# Reading a minibinder interface on Synpcc7942_0865

A phenylalanine on a helix is the most distinctive residue of this site on Synpcc7942_0865, a nucleotide-binding protein from Synechococcus elongatus.

Target sequence: MATASSFDVVSDFDQQELVNAVDQARREITNRYDLKDSATTLELTAETLTINTDSEFSLDAVVTLLQTKVAKRNLSLKIFDFGKVETASGNRVRQVITLQRGLSSELAKDLSKQIRDQFKKVQVSIQGDALRVSAKSKDDLQTVIQYLKQQDVPAPLQFTNYR

Starting binder, 79 residues: NEELIEVIEKIIEAVEKGDKEKQDEYIYELPDLYREFYKKYGKKLNPEIFLVYVLFMGEKDPEYLIELLRKIIELIRQQ

That residue, target Phe57, shared its helix with Asp60, Ala61, Thr64 and Leu65, beside a loop carrying Arg32, Tyr33 and Asp34. The binder faced them with its second and third helices. All structures were computer models, and the effects on binding were predicted from them rather than measured.

## 1. I27M, K39I, F50H

Binder Ile27 rested on target Tyr33, Lys39 had no steady partner, and Phe50 lay against target Phe57, Asp60 and Ala61. Predicted affinity improved, and all three mutations were carried forward.

Met27 stayed on target Tyr33, joined by binder Tyr28, Pro31 and Met57, whereas His50 only grazed the target helix. Fuller packing around Tyr33 may explain the gain, although no mutation was tested alone.

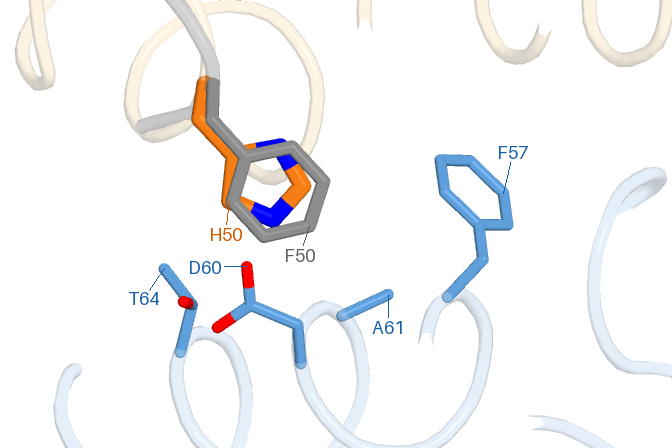
F50H near target Phe57, Asp60, Ala61 and Thr64, with the old side chain gray, the new one orange and target residues blue. Throughout, dashed lines are the polar contacts of just the one model drawn; the discussion ignores those that don't recur across predictions.

## 2. R35W, H50V

Binder Arg35 leaned on target Phe57, and His50 brushed target Asp60, Ala61 and Thr64. The mutations compromised predicted affinity and were dropped.

Trp35 still reached Phe57, Val50 made only glancing contact, and binder Pro31 left target Tyr33. A short valine may have underfilled its space, or the bulky tryptophan may have fitted poorly.

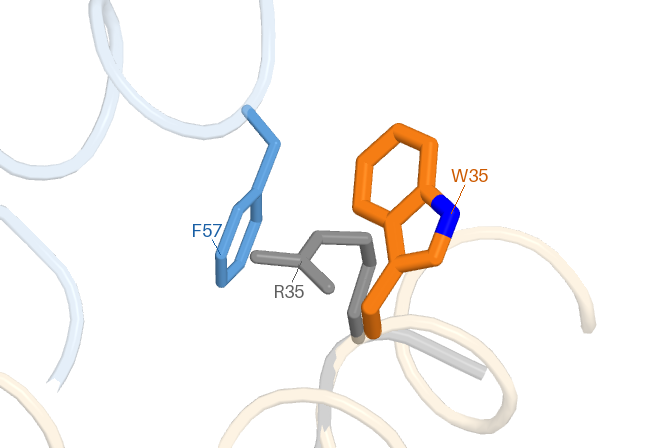
R35W beside target Phe57.

## 3. Y38F, L45K

Binder Tyr38 touched target Phe57 and hydrogen-bonded to Asp60, while Leu45, in a binder loop, had no lasting contact. The mutant was predicted to perform on a par with the best design so far and was not kept.

Phe38 touched both target residues without a hydroxyl. A new salt bridge from binder Lys43 to Asp60, and a hydrogen bond from His50 to that aspartate's backbone, may have compensated.

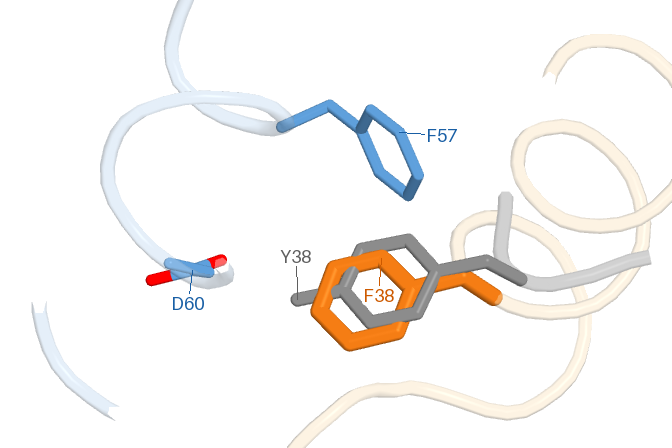
Y38F beside target Phe57 and Asp60.

## 4. Y34M, I49L, I76V

Binder Tyr34 lay against target Phe57, while Ile49 and Ile76 were outside the interface. Computed affinity was essentially unaltered, and the mutations were set aside.

Met34 also covered Phe57, suggesting that a ring was dispensable here. Other contacts were traded: binder Tyr38, for example, lost its hydrogen bond to target Asp60, while His50 gained one to that residue's backbone.

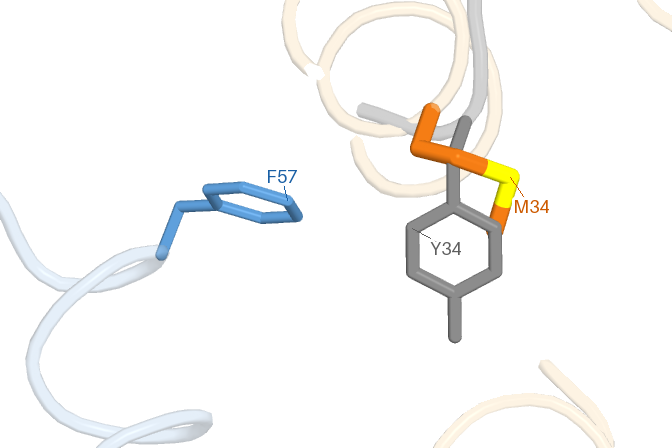
Y34M beside target Phe57.

## 5. Y38L, H50Y, Y53N

Binder Tyr38 and His50 both met target Asp60, while Tyr53 hydrogen-bonded to target Asp34 and touched Phe57. The mutations severely compromised predicted affinity and were discarded.

The binder could no longer be placed reliably. Asparagine was probably too short to link the target's loop and helix as Tyr53 had, though the other mutations may have contributed.

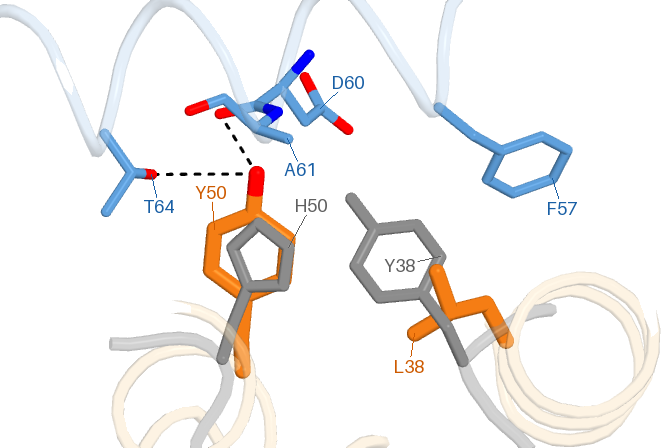
H50Y and Y38L with target Phe57, Asp60, Ala61 and Thr64.

## 6. D24L, M27L, M57D

Binder Asp24 hydrogen-bonded to target Tyr33, Met27 touched the same ring, and Met57 lay across target Arg32, Tyr33 and Asp34. This form was predicted to bind far worse than the best design so far, which stood.

No dependable pose emerged. Leucine cannot form a side-chain hydrogen bond, and the new aspartate may have been repelled by target Asp34.

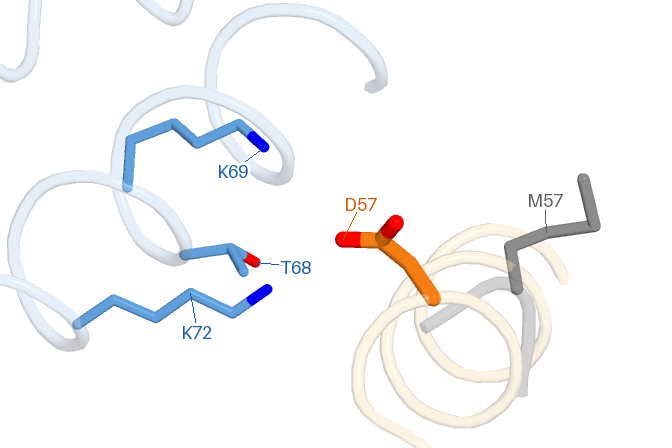
M57D with target Thr68, Lys69 and Lys72, the old binder laid onto the new pose.

## 7. M27V, Y53K, V54Y

Binder Met27 touched target Tyr33, and Tyr53 spanned target Asp34 and Phe57. Binder Val54 nestled against target Ala61, Thr64 and Leu65, its backbone hydrogen-bonded to Arg32. Predicted affinity fell sharply, and the mutant was dropped.

Its placement was uncertain. Tyrosine may have been too large for the valine's niche, and losing the ring at position 53 could have added to the damage.

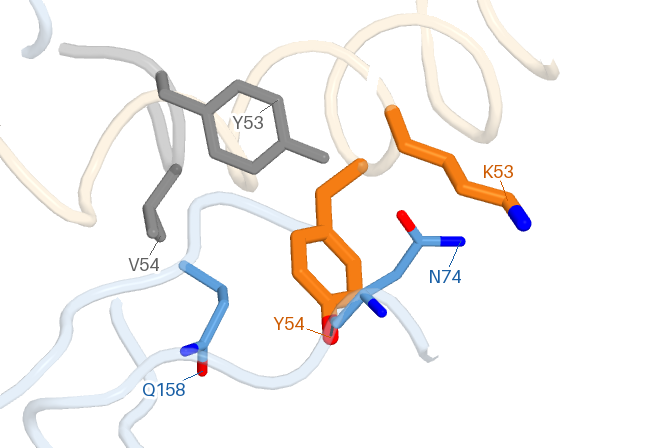
V54Y and Y53K with target Asn74 and Gln158, the old binder laid onto the new pose.

## 8. D24M, Y34W, Y53K

Binder Asp24 engaged target Tyr33, Tyr34 met target Phe57, and Tyr53 bonded to target Asp34. These mutations greatly weakened modelled binding and were not retained.

The new contacts could not be trusted. Lysine might seem a natural partner for Asp34, but charge apparently did not make up for what this combination removed.

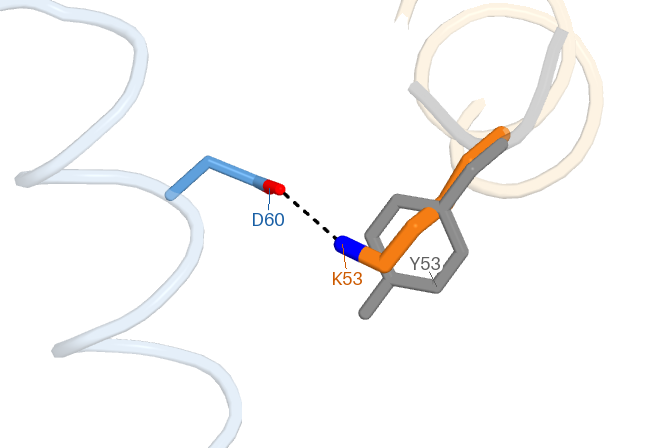
Y53K with target Asp60, the old binder superimposed on the new pose.

## 9. P31Y, Y53R, V54F

Binder Pro31 touched target Tyr33 and Asp34, Tyr53 reached from the target's loop to its helix, and Val54 sat by target Ala61. The mutant performed far worse in prediction than the best design so far and was discarded.

No convincing complex formed. Large rings in place of compact residues may have crowded the interface, while arginine probably imitated tyrosine poorly.

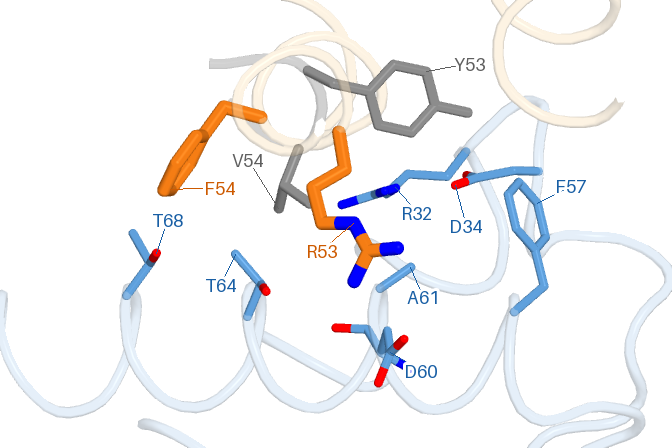
Y53R and V54F among target Arg32, Asp34, Phe57, Ala61 and Thr64.

## 10. R35L, M57A, G58R

Binder Arg35 touched target Phe57, Met57 covered the target loop, and Gly58 skimmed target Glu28 and Arg32. Expected affinity was heavily compromised, and nothing was carried forward.

The binding geometry was unresolved. Alanine would leave much of the loop uncovered, and an arginine at position 58 could have crowded or repelled target Arg32.

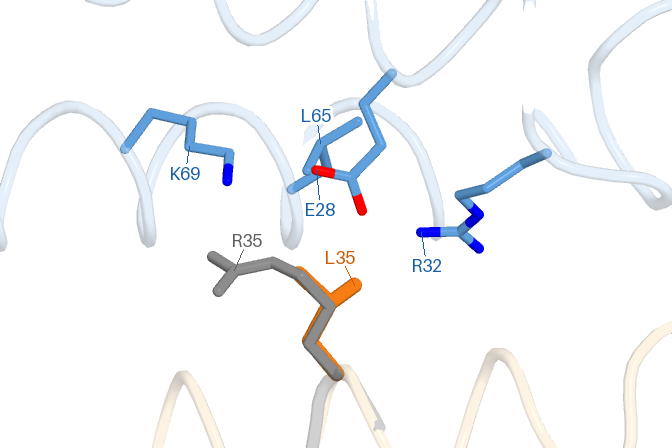
R35L with target Glu28, Arg32, Leu65 and Lys69, the old binder superimposed on the new pose.

## 11. E6R, L69S

Glu6 and Leu69, on the binder's first and fourth helices, had no steady target partners. The mutations spared predicted affinity but were not kept.

Neither new residue engaged the target, which probably explains the tolerance. Binder Tyr28 picked up target Lys36, while Tyr53 lost its packing against target Asp34.

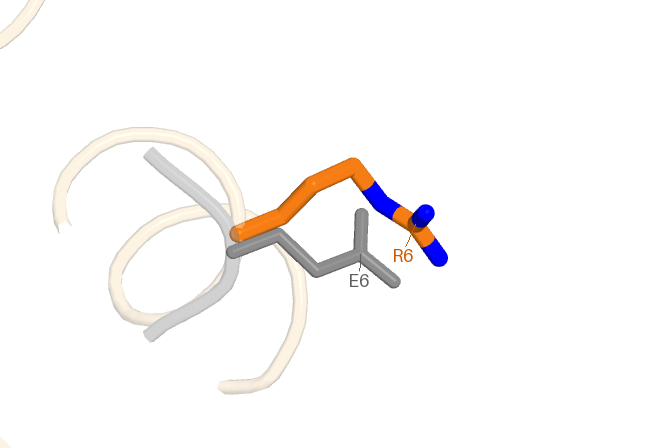
E6R, with no target residue close enough to draw.

## 12. R35E, H50F

Binder Arg35 lay on target Phe57, and His50 made only light contact with the target helix. This form was predicted to bind better than the best design so far and replaced it.

Glu35 kept the Phe57 contact, while the restored Phe50 settled against target Phe57, Asp60 and Ala61. That fuller hydrophobic packing plausibly helped, although the charge reversal may have too.

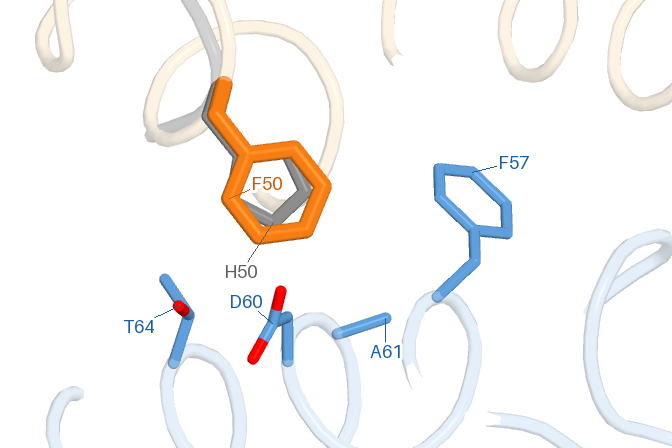
H50F with target Phe57, Asp60, Ala61 and Thr64.

## 13. E35K, F56V, Y64I

Binder Glu35 touched target Phe57, while binder Phe56 and Tyr64 made no regular contact. Predicted affinity was about the same, so mutant 12 remained the best design so far.

Lys35 also lay on Phe57, though binder Tyr53 lost its packing on target Asp34. Position 35 seemed to accept either charge, perhaps because the side chain's hydrocarbon stem made the contact.

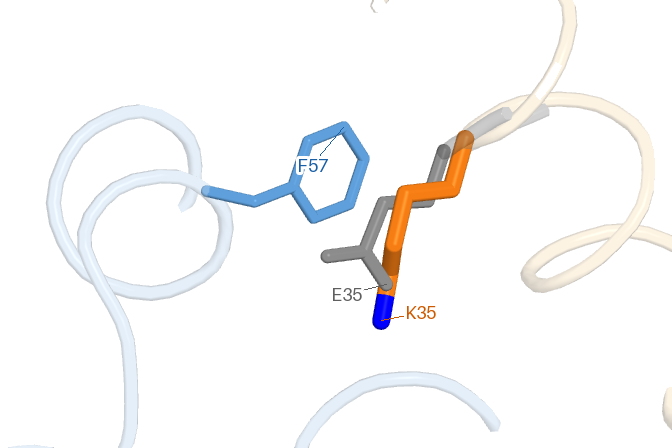
E35K beside target Phe57.

## 14. E35K, F50H, E63K

Binder Glu35 and Phe50 both touched target Phe57, while Glu63 lay off the interface. The mutations compromised computed affinity and were dropped.

Lys35 stayed on Phe57, but His50 met only target Thr64. Binder Tyr53 also left Phe57, although Leu55 reached target Thr68. Since E35K had been tolerated in mutant 13, thinner packing after F50H was the likelier cause.

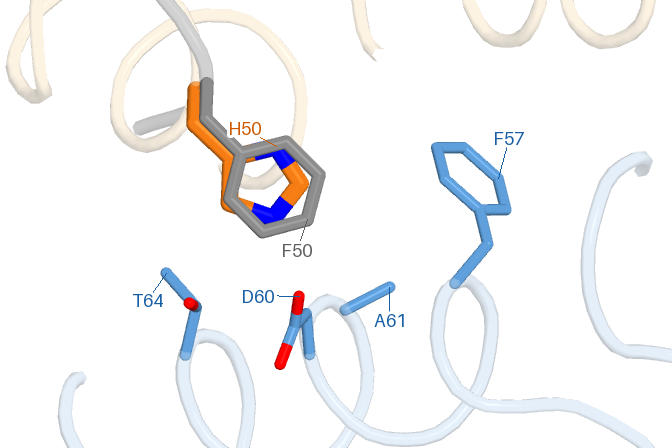
F50H with target Phe57, Asp60, Ala61 and Thr64.

## 15. E35K, Y38K, F50H

Binder Glu35, Tyr38 and Phe50 all bordered target Phe57, and Tyr38 hydrogen-bonded to target Asp60. The mutant was predicted to perform slightly better than the best design so far, and its mutations were carried forward.

Both lysines touched Phe57, and Lys38 formed a salt bridge with Asp60. His50 now hydrogen-bonded to target Thr64 and the Asp60 backbone. Comparison with mutant 14 suggested that histidine worked better alongside Lys38, though that mutant also carried E63K.

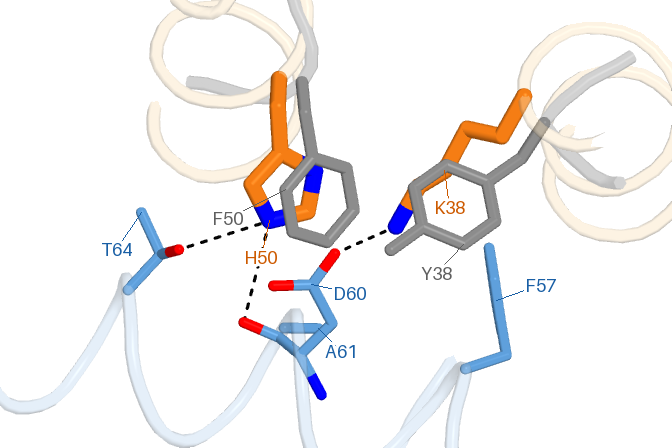
F50H and Y38K with target Phe57, Asp60, Ala61 and Thr64.

## 16. Q23I, V54K

Binder Gln23 had no steady partner, while Val54 fitted against target Ala61, Thr64 and Leu65. Predicted affinity dropped steeply, and the mutant was discarded.

No reliable pose was found. The likeliest cause was a long, charged lysine forced into a small, largely nonpolar space near target Arg32.

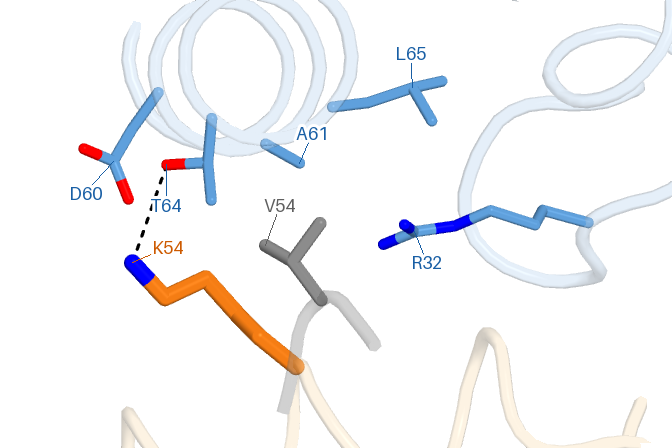
V54K with target Arg32, Asp60, Ala61, Thr64 and Leu65.

## 17. K38Y, H50F, K71E

Binder Lys38 paired with target Asp60, His50 bonded to target Asp60 and Thr64, and Lys71 had no lasting contact. The mutations left predicted affinity about level and were not adopted.

Tyr38 hydrogen-bonded to Asp60, and Phe50 returned to target Phe57, Asp60 and Ala61. The aromatic pair and the polar pair appeared to be comparable ways of covering this patch.

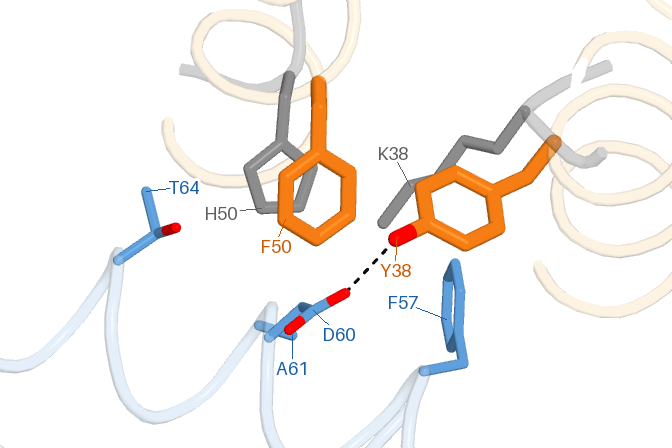
H50F and K38Y with target Phe57, Asp60, Ala61 and Thr64.

## The final design and what the target wants

Mutant 15 was the best overall. It differed from the start by I27M, R35K, Y38K, K39I and F50H, and was predicted to bind far better, with a confidently modelled interface.

Final sequence: NEELIEVIEKIIEAVEKGDKEKQDEYMYELPDLYKEFKIKYGKKLNPEIHLVYVLFMGEKDPEYLIELLRKIIELIRQQ

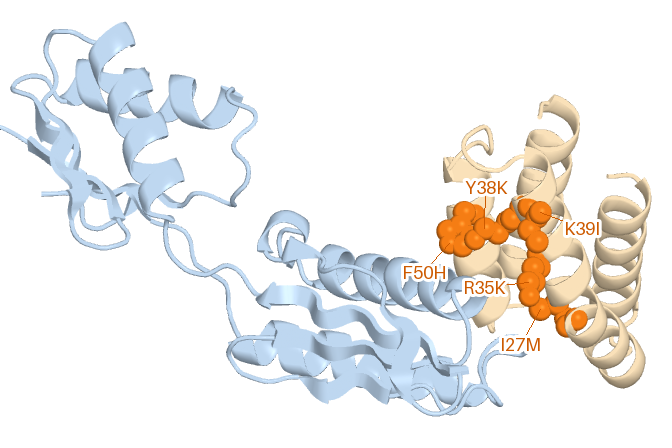
The final complex, with the target pale blue, the binder pale orange and side chains that differ from the start as orange spheres.

The predictions favored keeping the core of the binder's third helix: Tyr53 to hydrogen-bond to target Asp34, compact Val54 against target Ala61, Thor64 and Leu65, and long, nonpolar Met57 across the target loop. Every mutant that altered one of these fared far worse, although each carried other mutations too. Around target Tyr33, the favored designs placed binder Asp24 for a hydrogen bond, with Met27 and Tyr28 for packing.

Near target Phe57, the predictions allowed more choice: tyrosine or methionine at binder position 34, and a long side chain of either charge at 35. Binder positions 38 and 50 seemed best chosen together, as lysine with histidine or tyrosine with phenylalanine, each pair engaging target Asp60. The predictions disfavored mutants with bulk or charge at binder position 54, asparagine or a basic residue at 53, or a small or acidic residue at 57.